# Antibody Fv variants against the phosphocarrier protein HPr

The target is the phosphocarrier protein HPr from a Planctomycetaceae bacterium.

Target sequence: MTAATQELPQGPGPLTARRRVVFTRASGLHLRPADQLVRRAAAFQADIWLEGPGGRASGKSLLDLMVLAAACGTMLEIEARGPDAEEAVAALAALIGTGFEASEEGGHYAR

Starting Fv, with each chain numbered sequentially: VH: EVKLEESGGGLVQPGGSMKLSCVASGFTFSYYAMNWVRQSPEKGLDWVAEIKDKAFGSVTHYAESVKGRFTISRDDSKNSVYLQMNNLRPEDTGIYYCTPKTFQGLYWGQGTLVTVSA VL: DVVMTQTPLSLPVSLGDQASISCRSSQSLLHSGGTSYLHWFLQKPGQSPKLLIYKASNRASGVPERFSGSGSGTDFTLKISRVEAEDLGVYFCSQTLYRPQTFGGGTKLEIK

A model of the two together, with the target as the first chain:
Amino acid sequence: MTAATQELPQGPGPLTARRRVVFTRASGLHLRPADQLVRRAAAFQADIWLEGPGGRASGKSLLDLMVLAAACGTMLEIEARGPDAEEAVAALAALIGTGFEASEEGGHYAR
Amino acid sequence: EVKLEESGGGLVQPGGSMKLSCVASGFTFSYYAMNWVRQSPEKGLDWVAEIKDKAFGSVTHYAESVKGRFTISRDDSKNSVYLQMNNLRPEDTGIYYCTPKTFQGLYWGQGTLVTVSA
Amino acid sequence: DVVMTQTPLSLPVSLGDQASISCRSSQSLLHSGGTSYLHWFLQKPGQSPKLLIYKASNRASGVPERFSGSGSGTDFTLKISRVEAEDLGVYFCSQTLYRPQTFGGGTKLEIK
């Protein structure tokens, strides 16, 4: 049945997207959640940043995110620029807001 | 190392059906929208179908030329994407590749050949 | 859909020559921050396409320095400074700003 198929958008999405999210993980933004953020962000063409009281970090740099060191209760702003910017902010906000506790598939990157 | 392995192609008569598979490794498959792109002598490279990752409801999109005949699906537990092709036409002949949407075409498999001929 | 037009369709060269391939889009591919979402691929005989240049001018990992991309907006050029035998094949441009992704018709680089 073809009626359920969605039409592709014709133009590019917004040039930038922003979304505020509260970091709710009690243990803070340590290595594991930072790594999950980097891996999630890598799936998007857009440039991605997270900003909090401690500064601004690239969402695709593990080092930047570790330096940001967000604590529980911190308001973070996610910003993305690129053709998939809206999808990028939505995905990262969901990851932050619904918790990093969802077990990631136990697989590793192939190496 | 990112790897994509397409399979399931072959010779089929017009009006026939075929299911293609693609197994991926070397990246977090469940985070990526996946595409099928085909290559034919007549039309060159053209996009066929997309399936978004689970975070976006695994929503599907299709090129106009295949709507109603092709169905893309995925199984994240097997790192796999599929293309069910029904009512095949000679113009569907080509090499079919699966690609992660947002790598900007960085990774392609070897492709699987589909030949639709009487 | 955004139409991608490549010229020439066939480009015969001698080894060591400079080669230049043009790609033109029906719509501007320029996006925020001055980035053009135009990419170049090489398909060697019997192989799948492989990325050479992304976002108009950035060489993909492992791509020799003799490949360079230039251009912005609607007009783009891929240049090979000294053609080697391993460079033979079909070159494609592609855009990822507008949906769906679309591809140029290809330019076959071949030895005279």

All structures and binding changes described here are computational predictions, not experimental observations.

## Heavy-chain loops and the target helices

The first variant changes heavy-chain tyrosine 31 to histidine. This CDR-H1 tyrosine lies against target Arg39 and Arg40, and its backbone hydrogen-bonds to Arg40. Checked in silico, the mutation looks like a large downgrade. No reliable complex emerges, so the histidine's contacts are unknown. Its smaller ring may cover the long arginine side chains less well. The starting sequence remains the working design.

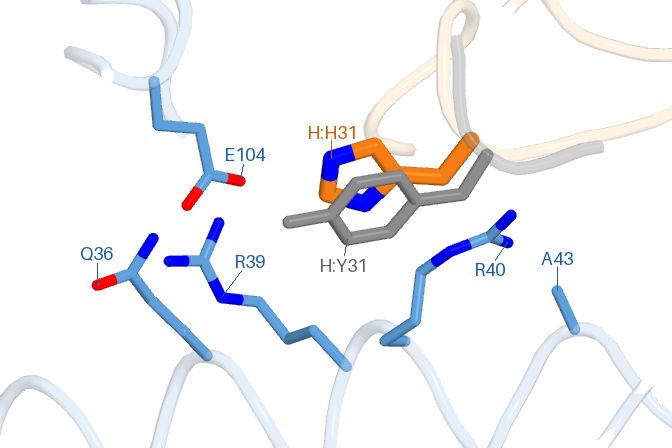
Heavy-chain tyrosine 31 to histidine, overlaid on the earlier pose near target Arg39 and Arg40, with the old side chain gray, the new one orange and target residues blue. Throughout, dashed lines are the polar contacts of just the one model drawn; some don't hold up in repeat predictions, and the text doesn't count them.

In CDR-H3, heavy-chain phenylalanine 103, which only grazes target Ala42, is changed to tyrosine. Predicted recognition of the target is better, and this variant becomes the working design. The tyrosine brushes target Lys60. Elsewhere, light-chain Lys55 gains a hydrogen bond to the backbone of target Gln45, and light-chain Arg99 meets target Leu8. The added hydroxyl may suit the polar surroundings of Lys60, although so light a contact does not fully explain the gain.

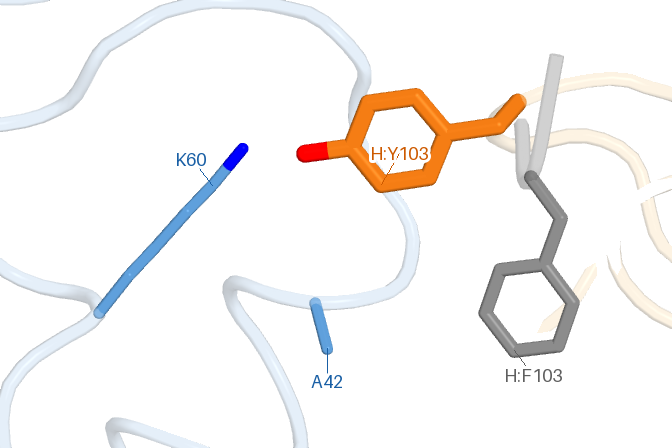
Heavy-chain phenylalanine 103 to tyrosine, with target Ala42 and Lys60.

Heavy-chain glutamate 50, in CDR-H2, has only a glancing contact with target Leu8. If it is mutated to tyrosine, binding is expected to stay about the same. The tyrosine finds no lasting partner, and both heavy-chain His61 and light-chain Arg99 lose touch with Leu8, which suggests that Leu8 contributes little. Glu50 is retained.

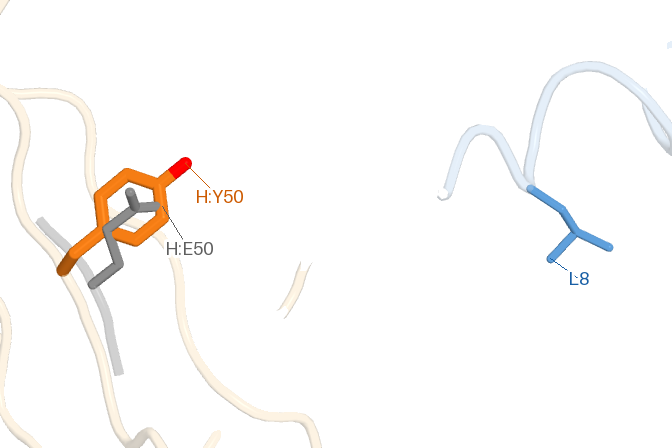
Heavy-chain glutamate 50 to tyrosine, with target Leu8.

The next mutation is heavy-chain phenylalanine 56 to methionine. The CDR-H2 phenylalanine rests on target Phe44, Glu87 and Ala91. The variant shows poorer predicted binding. Methionine still reaches Glu87 and Ala91 and adds target Ala90, but it leaves Phe44. A flexible chain is probably a poor substitute for a rigid ring against this aromatic neighbor, and Phe56 stays.

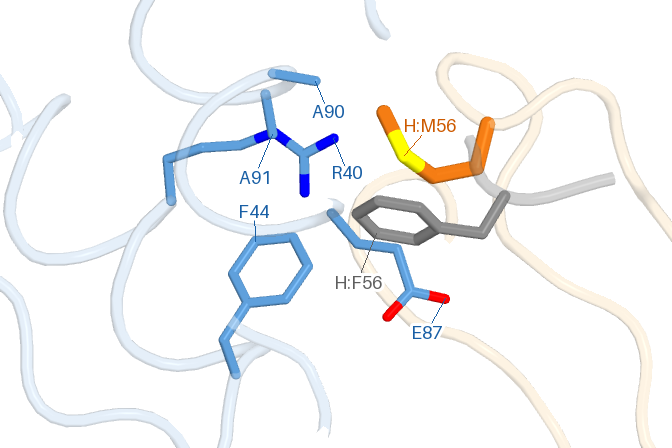
Heavy-chain phenylalanine 56 to methionine, with target Phe44, Glu87, Ala90 and Ala91.

One variant combines heavy-chain aspartate 53 to glutamate, heavy-chain phenylalanine 56 to leucine and light-chain threonine 96 to valine. Asp53 forms a salt bridge with target Arg40, Phe56 covers the patch just described, and Thr96, in CDR-L3, hydrogen-bonds to target Gln45. Predicted affinity falls sharply, and the set is dropped. Glutamate preserves the salt bridge, but leucine no longer reaches target Ala91, and valine sits against Gln45 without hydrogen bonding. The loss of the threonine hydroxyl or the aromatic ring could be responsible, but their effects cannot be separated here.

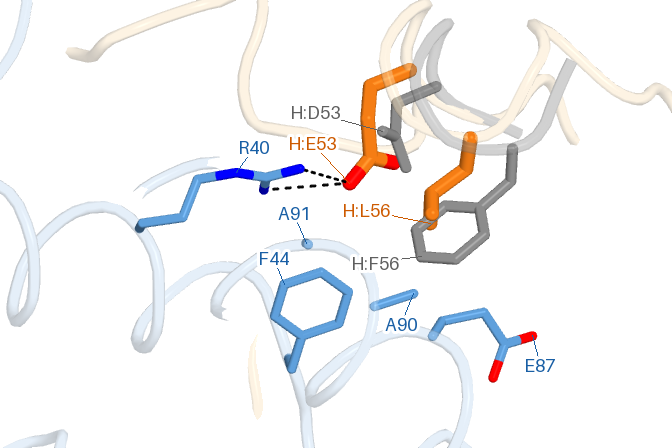
Heavy-chain phenylalanine 56 to leucine and aspartate 53 to glutamate, with target Arg40, Phe44, Glu87 and Ala91.

## CDR-L1 and the rim of the interface

Light-chain leucine 30, a CDR-L1 residue with no persistent target contact, is changed to valine. In silico, the exchange looks neutral. Valine also stays clear of the target, so shortening this hydrophobic side chain probably leaves the interface undisturbed. The working design keeps leucine.

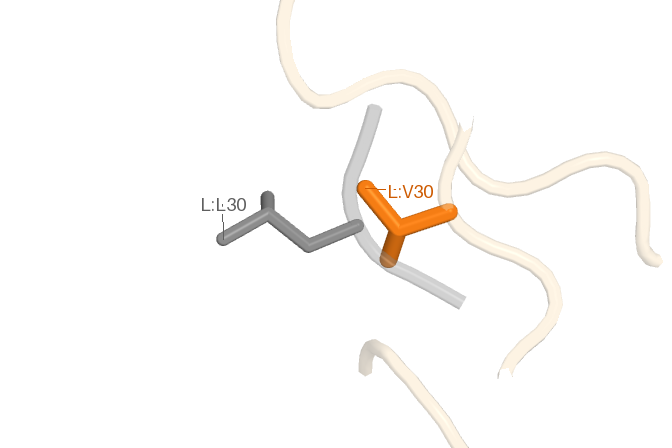
Light-chain leucine 30 to valine, with no target residue near enough to draw.

Three heavy-chain mutations come together: threonine 28 to serine, serine 30 to lysine and lysine 101 to arginine. Thr28 skims target Arg39, Ser30 has no regular partner, and Lys101, in CDR-H3, skims target Ala43. Modelled recognition is intact but no better, so the set is not adopted. The new side chains remain just as peripheral. Hydrogen bonds from heavy-chain Tyr31 to target Gln36 and from light-chain Lys55 to the target Gln45 backbone disappear without an evident net cost.

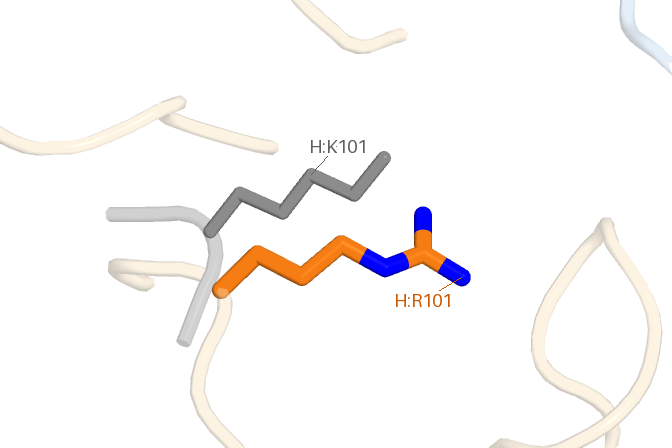
Heavy-chain lysine 101 to arginine, with no target residue close enough to show.

Light-chain histidine 31 sits against target Leu15 and Gly82. If aspartate is introduced here, binding is predicted to improve, and the mutation joins heavy-chain Tyr103 in the working design. The aspartate gives up the old contacts and lies against target Arg81. A carboxylate beside a positively charged guanidinium group is a plausible source of the gain, suggesting that charge complementarity is worth more here than the histidine's packing.

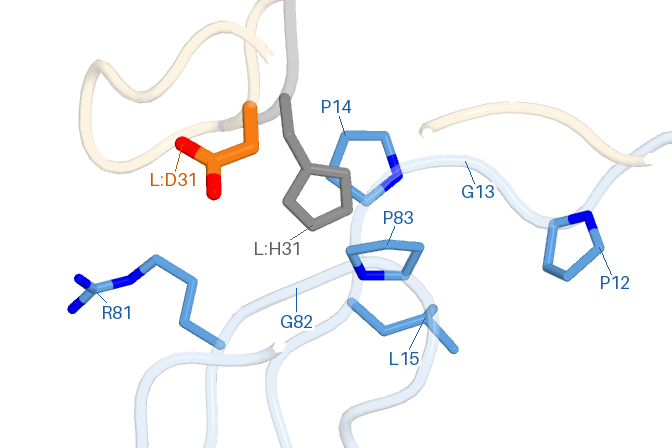
Light-chain histidine 31 to aspartate, with target Leu15, Arg81 and Gly82.

Next door, light-chain serine 32, now in marginal contact with target Arg81, becomes asparagine. The variant shows essentially unchanged predicted binding. The amide does form a hydrogen bond to target Thr16, but at the edge of an interface such a bond may do little more than replace one to water. Ser32 is kept.

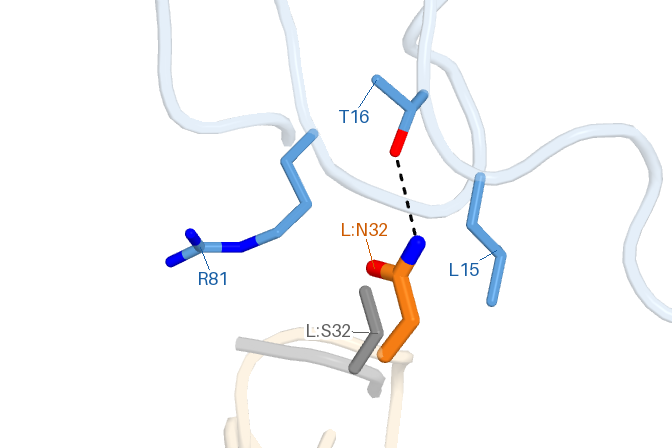
Light-chain serine 32 to asparagine, with target Leu15, Thr16 and Arg81.

## Around target Glu87

Heavy-chain lysine 101 to arginine is now tested alone. In the current working design, the lysine just reaches target Glu87. Computed affinity is maintained, and the mutation is not carried forward at this stage. Arginine forms a salt bridge with Glu87, but that carboxylate already pairs with heavy-chain Lys52 and light-chain Arg99, so another positive charge may have little to add.

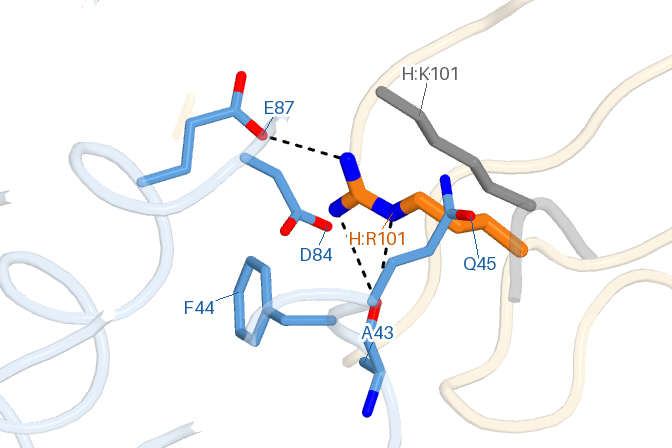
Heavy-chain lysine 101 to arginine, with target Ala43, Gln45 and Glu87.

Changing heavy-chain lysine 52 to tyrosine tests one of those existing salt bridges to target Glu87. Checked computationally, it makes little difference. Tyrosine only brushes the glutamate, while light-chain Arg99 picks up contact with target Pro9. The Lys52 bridge seems dispensable, perhaps because Arg99 can satisfy the same charge. With no gain, the working design keeps lysine.

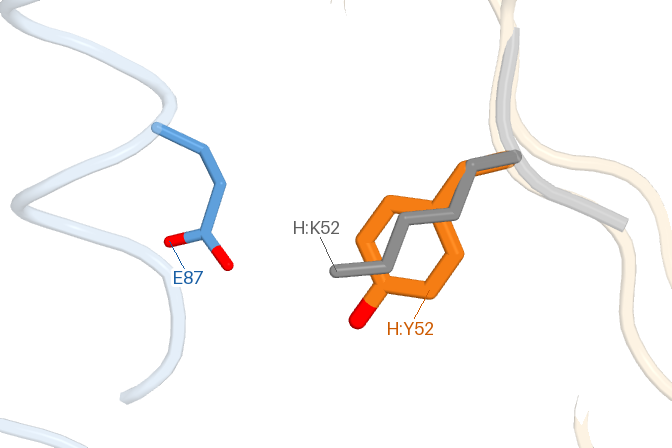
Heavy-chain lysine 52 to tyrosine, with target Glu87.

## The helical face and the loops at Gln45 and Pro83

In the heavy chain, tyrosine 32 to histidine is combined with aspartate 53 to histidine and valine 59 to threonine. Tyr32 covers target Ala42 and Ala43, Asp53 pairs with target Arg40, and Val59 lightly touches target Gln6. Predicted recognition is far poorer, and the variant is discarded. The model cannot place it on the target with confidence. Shrinking the ring over the alanines and removing the negative charge beside Arg40 are both plausible causes, though neither is isolated.

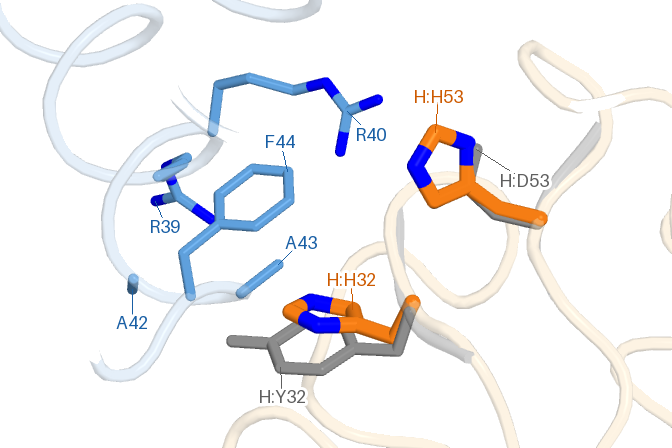
Heavy-chain tyrosine 32 to histidine and aspartate 53 to histidine, superimposed on the earlier pose with target Arg40, Ala42 and Ala43.

Another variant carries heavy-chain alanine 55 to leucine, heavy-chain lysine 101 to arginine and light-chain leucine 97 to methionine. Ala55 and Lys101 are only in fleeting contact with target Arg40 and Glu87, respectively, while Leu97 rests on target Pro83. With these mutations, binding is expected to improve, and all three enter the working design.

Heavy-chain Leu55 settles on target Ala91 and Ala94, and Arg101 now lies against target Gln45. Light-chain Met97 spans target Leu15 and Pro83. Nearby, heavy-chain Phe56 gains target Ala90, and light-chain Tyr37 gains Gln45. Since the arginine alone was neutral, broader nonpolar coverage is the likelier explanation, but the credit belongs to the combination.

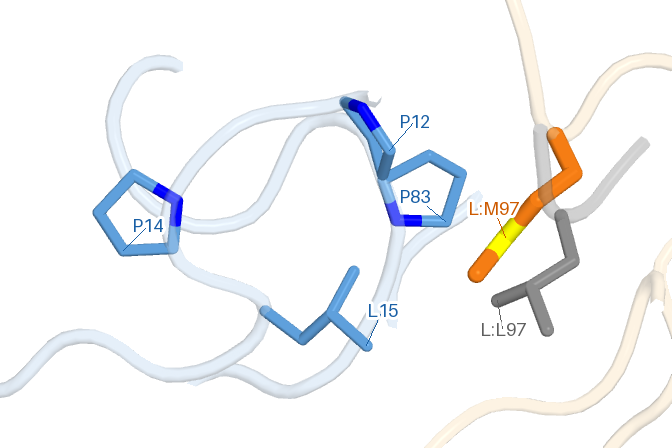
Light-chain leucine 97 to methionine, with target Pro12, Leu15 and Pro83.

The following variant changes heavy-chain tyrosine 32 to leucine, heavy-chain aspartate 53 to glutamate and light-chain tyrosine 37 to glutamine. Tyr32 lies over target Ala42 and Ala43, Asp53 bridges to target Arg40, and Tyr37 spreads across target Gln45, Gly82 and Pro83. The variant shows much poorer predicted binding and is set aside. No dependable pose is available to inspect. Flat rings suit surfaces made of small residues and proline, so losing both tyrosines may be costly. The longer acid at position 53 could also contribute.

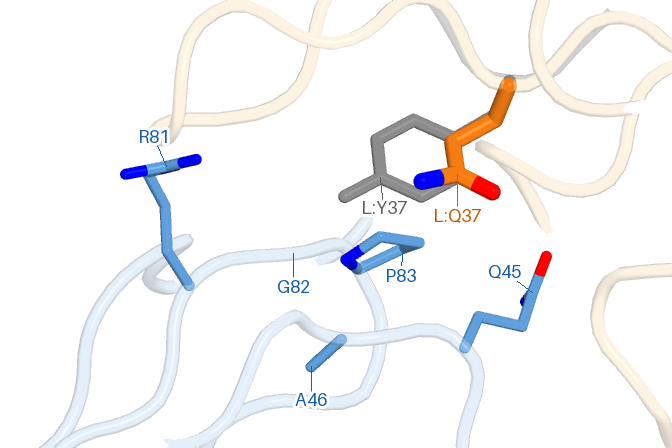
Light-chain tyrosine 37 to glutamine, laid over the earlier pose with target Gln45, Gly82 and Pro83.

## CDR-L3, CDR-H2 and CDR-H1

Light-chain tyrosine 98, which lies on target Gly11 and Pro12, is mutated to histidine. Predicted affinity holds steady. Histidine makes no sustained contact, while light-chain Tyr37 gains a hydrogen bond to the backbone of target Arg81. Either that bond compensates or the loop near the target's N-terminus offers little grip. Tyr98 remains in the working design.

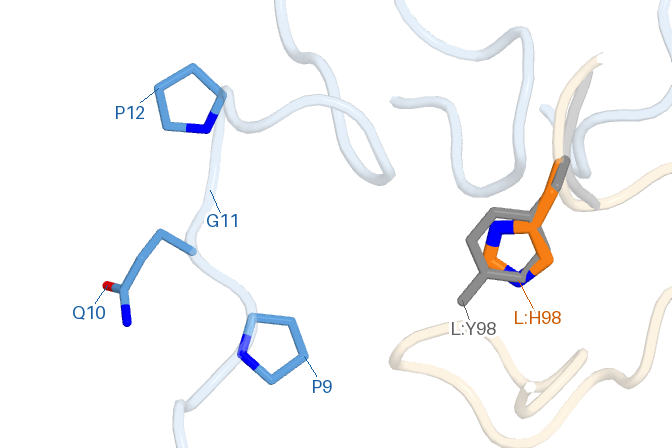
Light-chain tyrosine 98 to histidine, with target Pro9, Gln10, Gly11 and Pro12.

Heavy-chain serine 30 to leucine is introduced with heavy-chain lysine 52 to glutamine and phenylalanine 56 to arginine. Ser30 has no stable contact, Lys52 pairs with target Glu87, and Phe56 rests on target Phe44, Glu87 and Ala90. In silico, this is a severe downgrade, and the working design is unchanged.

Leu30 grazes target Ala102 and Ser103, and Gln52 hydrogen-bonds to Glu87. Arg56 still touches Phe44 and forms a salt bridge with Glu87, but it brings a positive charge close to target Arg40. Heavy-chain Leu55 comes away from target Ala91 and Ala94, and light-chain Tyr37 from target Gly82. Repulsion and lost nonpolar packing probably outweigh the new bridge. Position 56 is the leading suspect given the methionine result, although this variant cannot establish that.

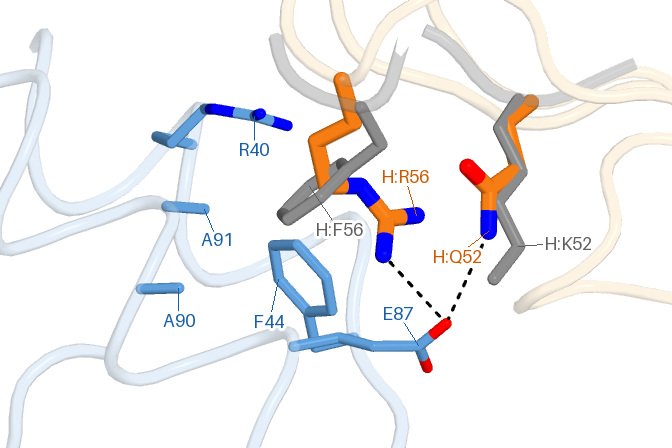
Heavy-chain phenylalanine 56 to arginine and lysine 52 to glutamine, with target Arg40, Phe44, Glu87 and Ala90.

Heavy-chain threonine 28, in slight contact with target Arg39 and Glu105, is changed to proline. Modelled recognition is about the same. Proline still skims Arg39, and this peripheral site apparently tolerates both a constrained backbone and the loss of the hydroxyl. The mutation is not adopted.

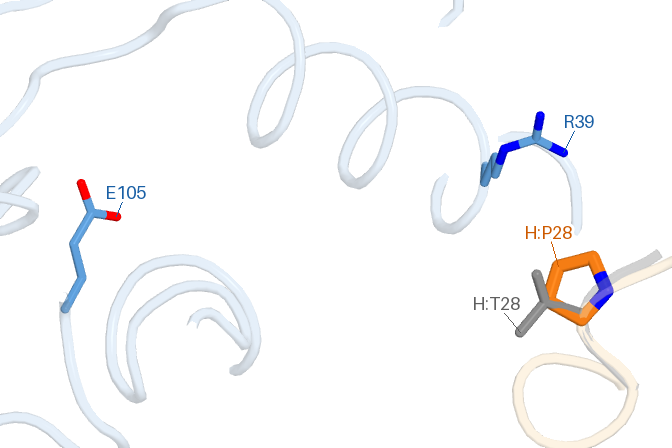
Heavy-chain threonine 28 to proline, with target Arg39 and Glu105.

## The assembled interface

The best design carries heavy-chain Leu55, Arg101 and Tyr103 with light-chain Asp31 and Met97. It is predicted to bind far better than the starting Fv, and its interface is modelled with confidence.

Final sequence: VH: EVKLEESGGGLVQPGGSMKLSCVASGFTFSYYAMNWVRQSPEKGLDWVAEIKDKLFGSVTHYAESVKGRFTISRDDSKNSVYLQMNNLRPEDTGIYYCTPRTYQGLYWGQGTLVTVSA VL: DVVMTQTPLSLPVSLGDQASISCRSSQSLLDSGGTSYLHWFLQKPGQSPKLLIYKASNRASGVPERFSGSGSGTDFTLKISRVEAEDLGVYFCSQTMYRPQTFGGGTKLEIK

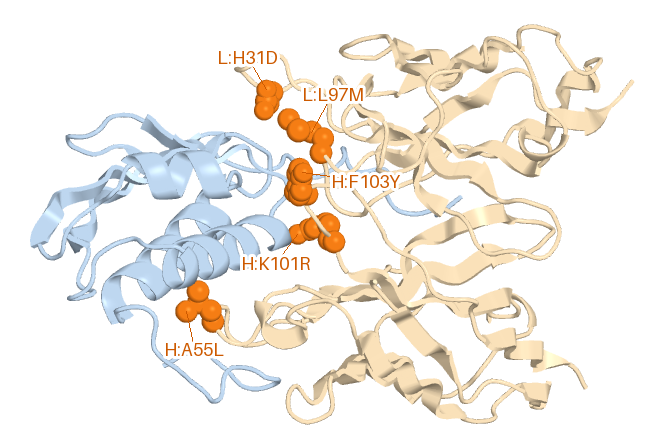
The whole final complex, with the target pale blue, the binder pale orange and side chains that differ from the start as orange spheres.

On the target's helical face, the predictions favor aromatic and nonpolar cover. Heavy-chain Tyr31 on target Arg39 and Arg40 and heavy-chain Phe56 on target Phe44 have the clearest support, because single replacements weaken predicted binding. Heavy-chain Tyr103, here touching target Lys60 and hydrogen-bonded through its backbone to target Ala42, is preferred to phenylalanine. Light-chain position 31 favors aspartate, which in this design forms a salt bridge with target Arg81 despite the nearby negative charge of target Asp47.

Evidence for the other positions comes from combined mutations. It favors keeping heavy-chain Tyr32 over target Ala42 and Ala43, heavy-chain Asp53 opposite target Arg40, light-chain Tyr37 on target Pro83, and the hydrogen-bonding light-chain Thr96 at target Gln45. It also favors long nonpolar side chains at heavy-chain 55, facing target Ala91 and Ala94, and light-chain 97, facing target Leu15 and Pro83.

Extra charge pairing with target Glu87 and changes at the rim offer little predicted benefit. The changes to avoid are replacing the central aromatic rings with smaller or more flexible side chains and, probably, placing positive charge beside target Arg40.